Minibinder variants against a But2 C-terminal domain protein

The target was the ubiquitin 3 binding protein But2 C-terminal domain-containing protein from Xylariomycetidae.

Target sequence: MHFTLLLPFLAPALLANPLPSSQERNGNQEPDSSGGPASMPHISSVSYSGTGCPSSAPGVVRSGGFAEPAFRLGEFEARVPDGAQTEHCQVHVQAAGASPGWQLGLESVTVRGHVVLDPGAAVDYYVTSFFSQDADRTVTIKGTIPNDGDGRLDRDVASTTRIPGSNIVWGPCTREGSGGDVGLLNVNFRVALQTGGGDKYAYFGRGGVDNALPAESWTYAWRRC

Starting minibinder sequence: GEQAKIVIDVDLNQPSKEKEKEAIEKAKKMSEKLKKIKKNNPDVLSYKEVKADGFVYWFLYIKSPNSPAVEQAKSAAKELKADVVSFVSKN

The two are predicted to dock like this:
């Protein structure tokens, strides 16, 4: 029976294969440890959409180059009661000039902001990442900032959430013929305030001693094609 | 050549069931309008509808920034009060 025991491990993999389109190729999802293309790309365009960064007037202050972009979100606020319980901002990035033979993926997002939370309230936040060239493949990661104490929490926060290497969504292969284009990366940052249905106060947005804007910053991973 | 790329989204994460129903109806009407634009415009090279994290996304890749499909897609989004971004890129 020693040989037949190996078949059960293969059967689940076979059942998974009929499910999605060709985008189910997750077996080669891990980042390449060599650090990426010899020539790194440069940002060719950035645009915004969402109620927290409306496309006509986003209120976003961008900093950093391609490798570690950061976005301060001037229109981004969630508040209960008397405000939006959810808020979101989607960033659309194009970049070119990468050495051929590589794929870009979003590796992590660091979220910064000011929170005010009654006891038992929390801020849930979600980061969704995908490339328009293969939009059937998406990843959503979740973070949470709870108030587990018995007094109101009122402070600046920073939280980093990493996409596990096997779950990273990868862009198209960079090619010399495309000018080293990495694809159109879409990253949606959404917050949702959780109060458990009570009369609790919750807030995520601008605040703190410096009245700083909420912000997100990214890191990438690369893999060879 | 240059292509136009259109991204539209509708957020189904709403504070009440009534608002959620309105957003679902908006997304259905958006899908109908964009499918008609694709059917009527050979310049639309690719059409994708994606659902993730309670959002519905639509992507149109259009052969030329000057195609009538570009303004048709923007107008559909404006009529339905959905977020829309358009930009020009090389393929």
């Amino acid at each position: 029976m020693h040989f037949t025991l190996l078949l059960p491990f293969l059967a689940p993999a076979l059942l998974a294969n009929p499910l999605p389109s060709s985008q189910e190729r997750n077996g080669n999802q891990e980042p390449d440890s060599s650090g990426g293309p010899a020539s790194m790309p440069h940002i060719s365009s950035v645009s915004y959409s969402g109620t927290g960064c409306p496309s006509s007037a986003p209120g976003v202050v961008r900093s950093g180059g391609f490798a570690e972009p950061a976005f301060r979100l001037g229109e981004f606020e969630a508040r209960v009661p008397d405000g939006a319980q959810t808020e979101h901002c989607q960033v659309h990035v194009q970049a070119a000039g990468a050495s051929p033979g590589w794929q870009l993926g979003l590796e992590s997002v660091t979220v910064r902001g000011h929170v005010v939370l009654d006891p038992g309230a929390a801020v849930d936040y979600y980061v969704t990442s995908f490339f328009s060239q293969d939009a059937d493949r998406t990843v959503t990661i979740k973070g949470t900032i709870p108030n587990d104490g018995d007094g109101r929490l009122d402070r600046d926060v920073a939280s980093t959430t990493r996409i596990p290497g096997s779950n990273i969504v990868w862009g198209p292969c960079t090619r010399e013929g495309s000018g080293g284009d990495v694809g159109l990366l879409n990253v949606n940052f959404r917050v949702a305030l959780q109060t458990g249905g009570g009369d609790k106060y919750a807030y995520f947005g601008r605040g703190g001693v410096d009245n700083a804007l909420p912000a997100e910053s990214w890191t990438y991973a690369w893999r060879r094609c | 050549g240059e292509q136009a790329k259109i991204v539209i989204d509708v957020d189904l994460n709403q504070p009440s069931k009534e608002k959620e129903k309105e957003a679902i109806e908006k997304a259905k009407k958006m899908s109908e309008k964009l499918k008609k634009i694709k059917k009527n415009n050979p310049d639309v090279l690719s059409y994708k509808e994606v659902k993730a994290d309670g959002f519905v996304y639509w992507f149109l890749y259009i052969k030329s920034p000057n195609s009538p499909a570009v303004e048709q897609a923007k107008s559909a989004a404006k009529e339905l009060k959905a977020d829309v971004v358009s930009f020009v890129s090389k393929n």

All structures and binding effects described here were computed, and would need experiments to confirm them.

Round 1 made D83I in strand 4 of the starting design, the initial baseline, where Asp83 hydrogen-bonded to the backbone of target Gly50. Against the target, the D83I variant was predicted to perform far worse than the baseline. It could not be placed reliably, so its contacts were unknown. A hydrophobic side chain probably made a poor neighbour for that polar stretch of backbone.

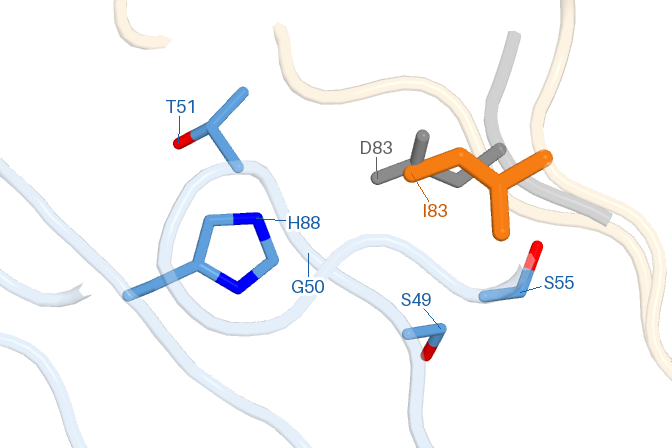
D83I near target Ser49, Gly50 and Ser55, with the old side chain gray, the new one orange and target residues blue. These views use one predicted model apiece and draw its polar contacts as dashes; the text counts only contacts that most of the models share.

Round 2 made N13Y in a binder loop, where Asn13 rested against target Arg190. The binder bearing N13Y was expected to stick less well than the baseline. No dependable binding arrangement emerged, and one possible reason was that the larger ring fitted poorly beside the arginine.

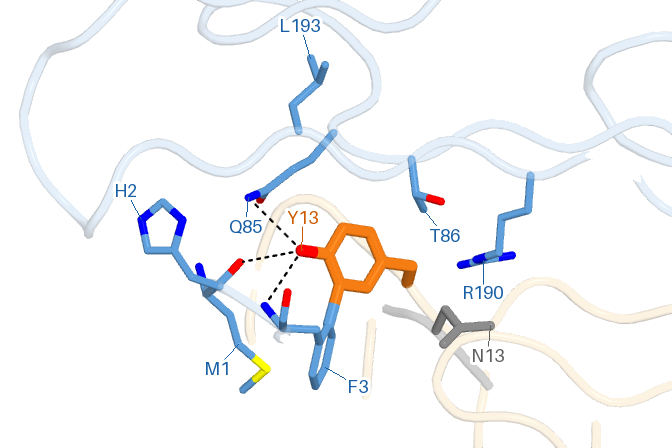
N13Y with target Gln85, Thr86, Arg190 and Leu193.

Round 3 made F59M in binder strand 3, where Phe59 lay against target Phe130, Ser132, Ala135 and Asn186. The variant's predicted affinity sank below the baseline's. Its placement was too uncertain to show new contacts. Methionine is hydrophobic but long and flexible, and may have offered this patch a poorly defined surface.

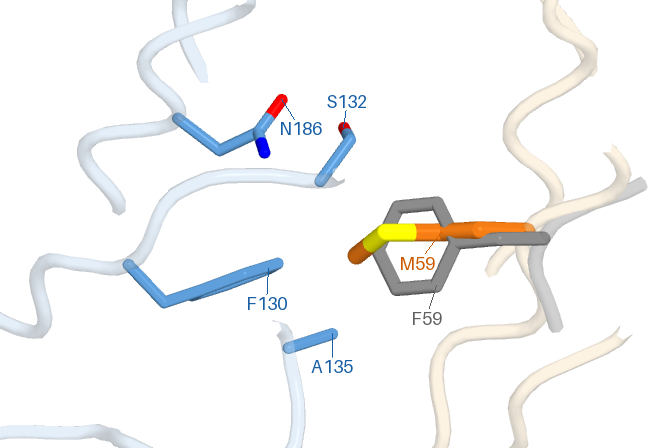
F59M with target Phe130, Ser132, Ala135 and Asn186.

Round 4 made F55Y on the same strand, where Phe55 sat against target His88, Asn188 and Arg190. With F55Y, the modelled complex seemed far more loosely bound than the baseline. The binder had no trustworthy pose. Since tyrosine adds only a hydroxyl, that group may have been costly to fit or bury here.

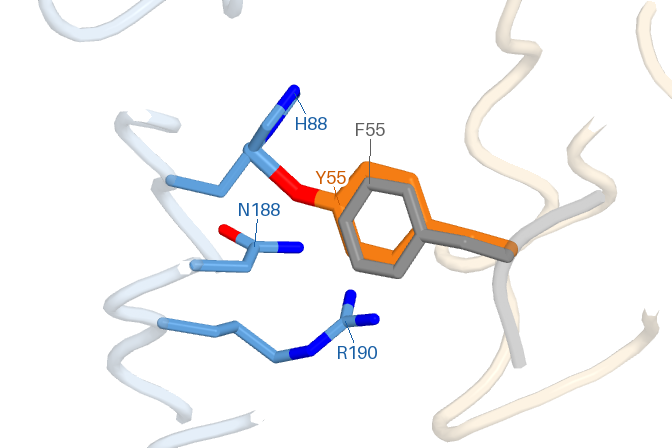
F55Y with target His88, Asn188 and Arg190.

Round 5 made D11E in binder strand 1, where Asp11 touched target His88. With D11E introduced, the computed affinity fell far below the baseline's. The new contacts could not be established. The charge was unchanged, which suggested that the extra length or flexibility of glutamate was the problem.

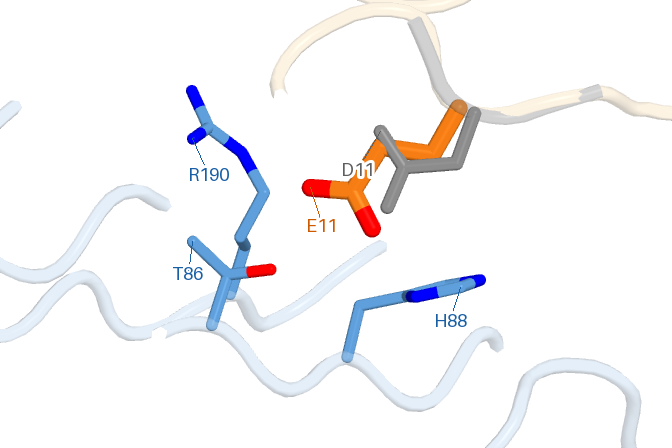
D11E with target Thr86, His88 and Arg190.

Round 6 made K5I in binder strand 1, where Lys5 only grazed target Gln94, Gln133 and Leu184. For predicted binding, K5I was strongly beneficial, and the variant became the baseline. Ile5 packed against target Ser132 and Leu184. In binder strand 4, Val88 gained a backbone hydrogen bond to target Gln94, while Val84 lost its backbone bond to target Ser55 and Val85 left target Ser49. A branched hydrophobic residue, well suited to a strand, probably matched Leu184 better than a flexible, charged lysine.

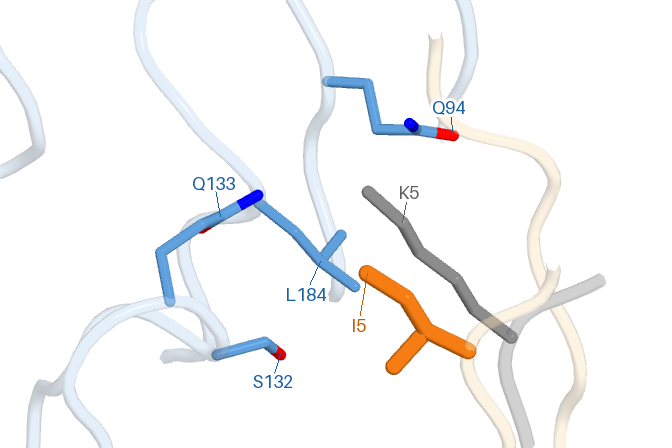
K5I with target Gln94, Ser132, Gln133 and Leu184.

Round 7 made N13Y on the K5I baseline, where binder Asn13 still touched target Arg190. The variant was predicted to perform far worse than the baseline. Tyr13 lay against target Thr86 and Ala192 and hydrogen-bonded to Gln194, and the binder shifted. The salt bridge with target Arg190 passed from binder Asp53 to Asp11, and the hydrogen bond to target Gln90 from binder Asp9 to Tyr57. Binder Phe87 reached target Ser47, while Ile5 left target Ser132. Accommodating the ring apparently pulled the interface into a less favorable arrangement, despite the new contacts.

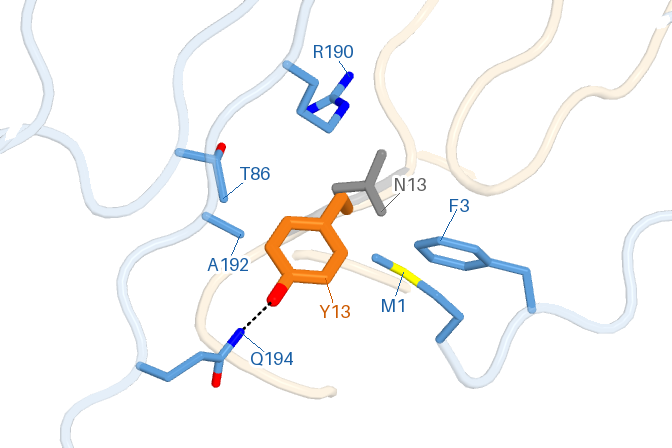
N13Y with target Thr86, Arg190, Ala192 and Gln194, the old binder laid onto the new pose.

Round 8 made F87Y in binder strand 4, where Phe87 contacted target His92, Gln94 and Leu184. The binder bearing F87Y was expected to stick far less well than the baseline. Tyr87 kept Gln94 and Leu184 but lost His92, and binder Tyr57 lost its hydrogen bond to target Asn188. Making room for a polar hydroxyl may have disturbed both the local packing and the fit farther along the sheet.

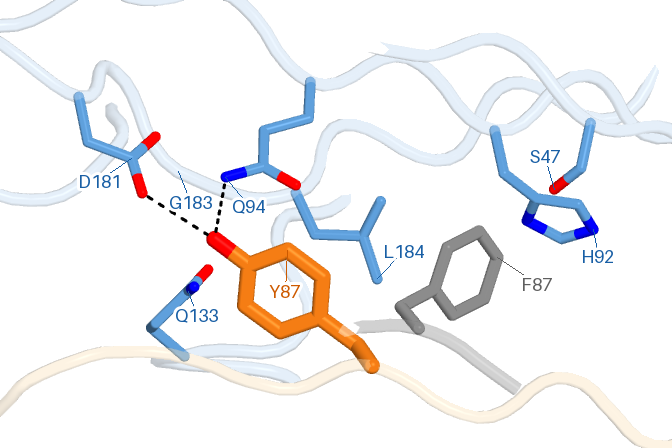
F87Y with target His92, Gln94 and Leu184.

Round 9 made F55Y on the K5I baseline, with binder Phe55 still against target His88, Asn188 and Arg190. The variant's predicted affinity sank far below the baseline's. Tyr55 kept those neighbours and added a hydrogen bond to His88, but the bond from binder Tyr57 to target Asn188 disappeared. The new bond probably did not repay the cost of bringing a hydroxyl into this site.

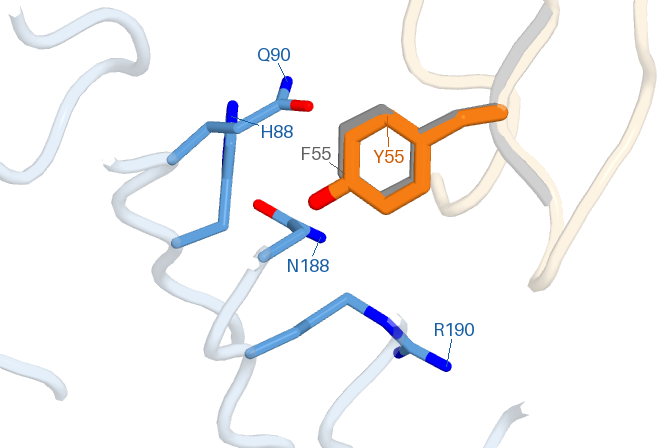
F55Y among target His88, Gln90, Asn188 and Arg190.

Round 10 made D83L in binder strand 4, where Asp83 now made only glancing contact with target Gly50 and His88. With D83L, the modelled complex seemed much more loosely bound than the baseline. No reliable pose was found, and the faint original contacts did not explain so large a loss. Together with D83I, it suggested that this position disfavored hydrophobic side chains.

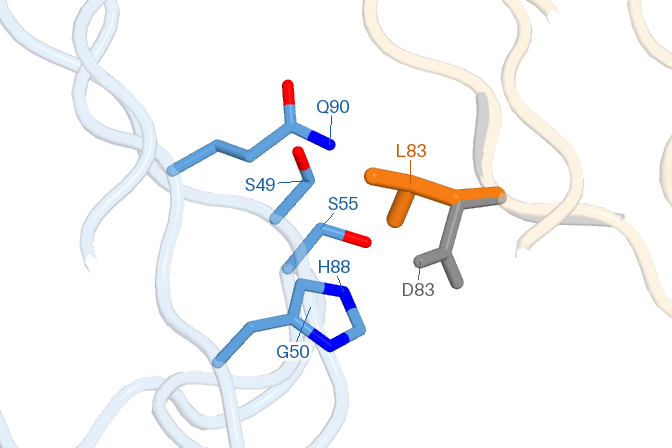
D83L with target Ser49, Gly50 and His88, the variant laid onto the earlier design's pose.

Round 11 made V50Y in binder strand 2, where Val50 rested on target Ala135. With V50Y introduced, the computed affinity fell steeply from the baseline. The binder's position became uncertain. A large ring may not have fitted where valine sat close to the target's loop.

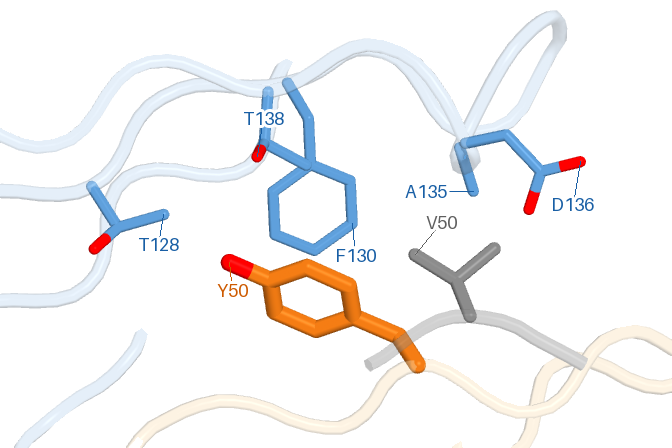
V50Y with target Phe130, Ala135, Asp136 and Thr138.

Round 12 made D9T in binder strand 1, where Asp9 hydrogen-bonded to target Gln90. As far as predicted binding went, D9T was beneficial, and K5I/D9T became the baseline. Thr9 kept the bond to Gln90. Binder Asp11 gained a hydrogen bond to target His88 and binder Asp83 settled against target Ser49, while Ile5 lost touch with target Ser132. Threonine favors strands and probably served the same partner without placing a charge in the interface.

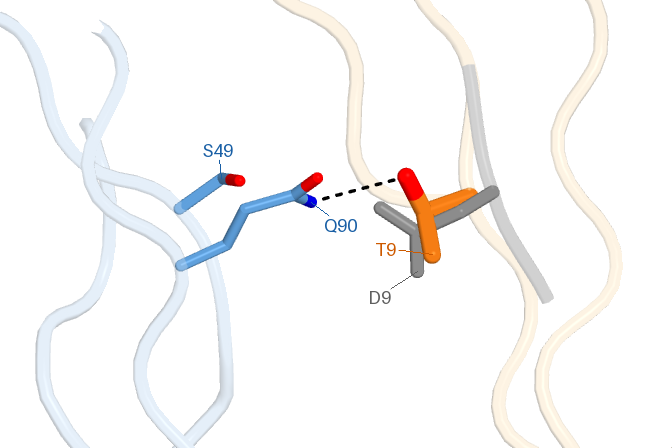
D9T with target Ser49 and Gln90.

Round 13 made F59V in binder strand 3, where Phe59 now touched target Phe130 and Ala135. The variant was predicted to perform far better than the baseline, and K5I/D9T/F59V was carried forward. Val59 packed against target Ser132 and Ala135. Binder Tyr61 and Asp83 lost their hydrogen bonds to the backbones of target Ser132 and Gly50, respectively, so the contacts alone did not explain the gain. A compact, strand-favoring valine may have let the surfaces sit together more comfortably than either bulky phenylalanine or flexible methionine.

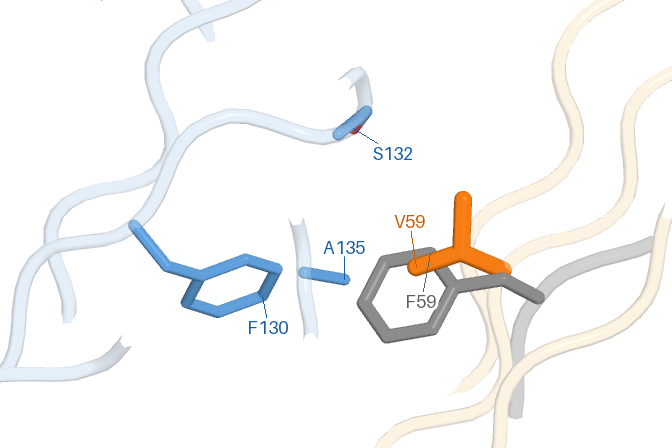
F59V with target Phe130, Ser132 and Ala135.

Round 14 made F55Y on this new baseline, where binder Phe55 retained its contacts with target His88, Asn188 and Arg190. The binder bearing F55Y was expected to stick much less well than the baseline. Tyr55 touched the same residues, binder Ala52 met target Thr138, and binder Asp83 regained its bond to the target's Gly50 backbone. Nothing in these contacts accounted for the loss, but the same result on three backgrounds pointed to a cost of the hydroxyl itself.

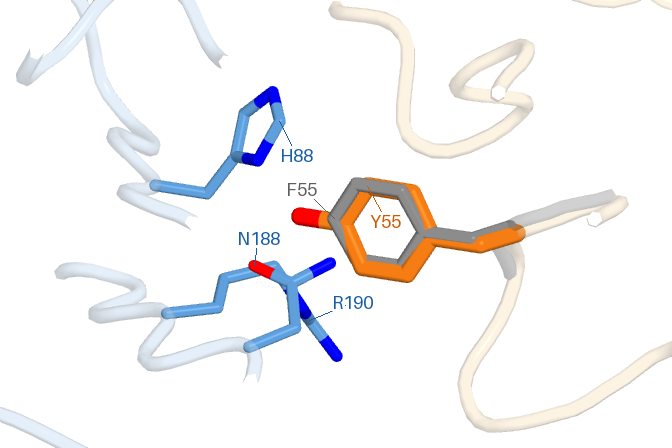
F55Y beside target His88, Asn188 and Arg190.

Round 15 made V85T in binder strand 4, where Val85 leaned on target His92. The variant's predicted affinity stayed about level with the baseline's, and the edit was not kept. Thr85 held the same contact, although binder Tyr57 no longer rested on target Gln90. Threonine and valine are similar in shape, which probably mattered more here than polarity.

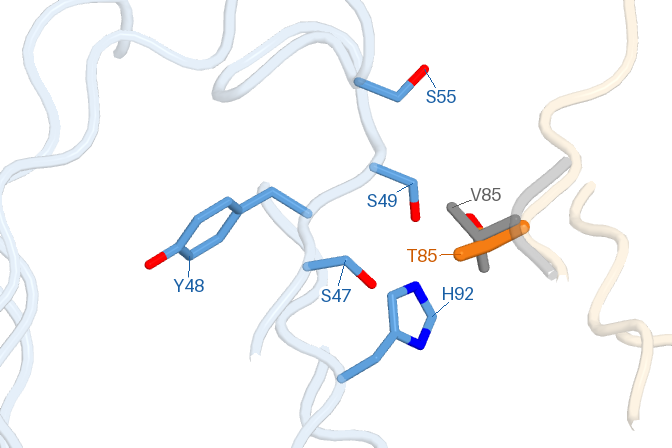
V85T with target Ser47, Ser49 and His92.

The best design overall was K5I/D9T/F59V, which had a confidently modelled interface and was predicted to bind far better than the start.

Its sequence: GEQAIIVITVDLNQPSKEKEKEAIEKAKKMSEKLKKIKKNNPDVLSYKEVKADGFVYWVLYIKSPNSPAVEQAKSAAKELKADVVSFVSKN

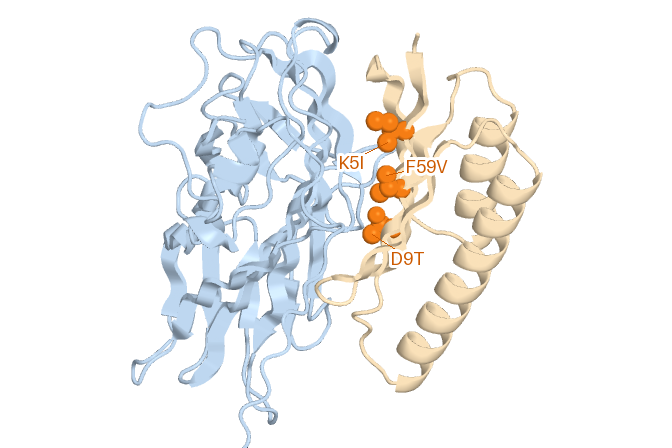
The whole final complex, with the target pale blue, the binder pale orange and the K5I/D9T/F59V side chains as orange spheres.

The predictions favored a binder sheet with compact, branched side chains at three positions: isoleucine at 5 against target Leu184, threonine at 9 bonded to target Gln90, and valine at 59 against target Ser132 and Ala135. They favored phenylalanine over tyrosine at binder position 55, against target His88, Asn188 and Arg190, and at 87, against target His92, Gln94 and Leu184. Short polar residues were preferred at binder Asp11, Asn13 and Asp83, facing target His88, Arg190 and Ser49, respectively. Valine suited binder position 50 beside target Ala135, and position 85 accepted valine or threonine.

The final model also had salt bridges from binder Lys48 to target Asp136 and binder Asp53 to target Arg190, and packing of binder Val7 against target His92. Binder Tyr57, Tyr61 and the Val88 backbone hydrogen-bonded to target Asn188, Gln133 and Gln94, respectively. These binder positions were never edited, so their preferences remained untested.

The predictions argued against tyrosine at binder positions 13, 50, 55 and 87, isoleucine or leucine at 83, glutamate at 11 and methionine at 59. Across these rounds they seemed to reward a good fit more than added bulk or an extra hydrogen bond.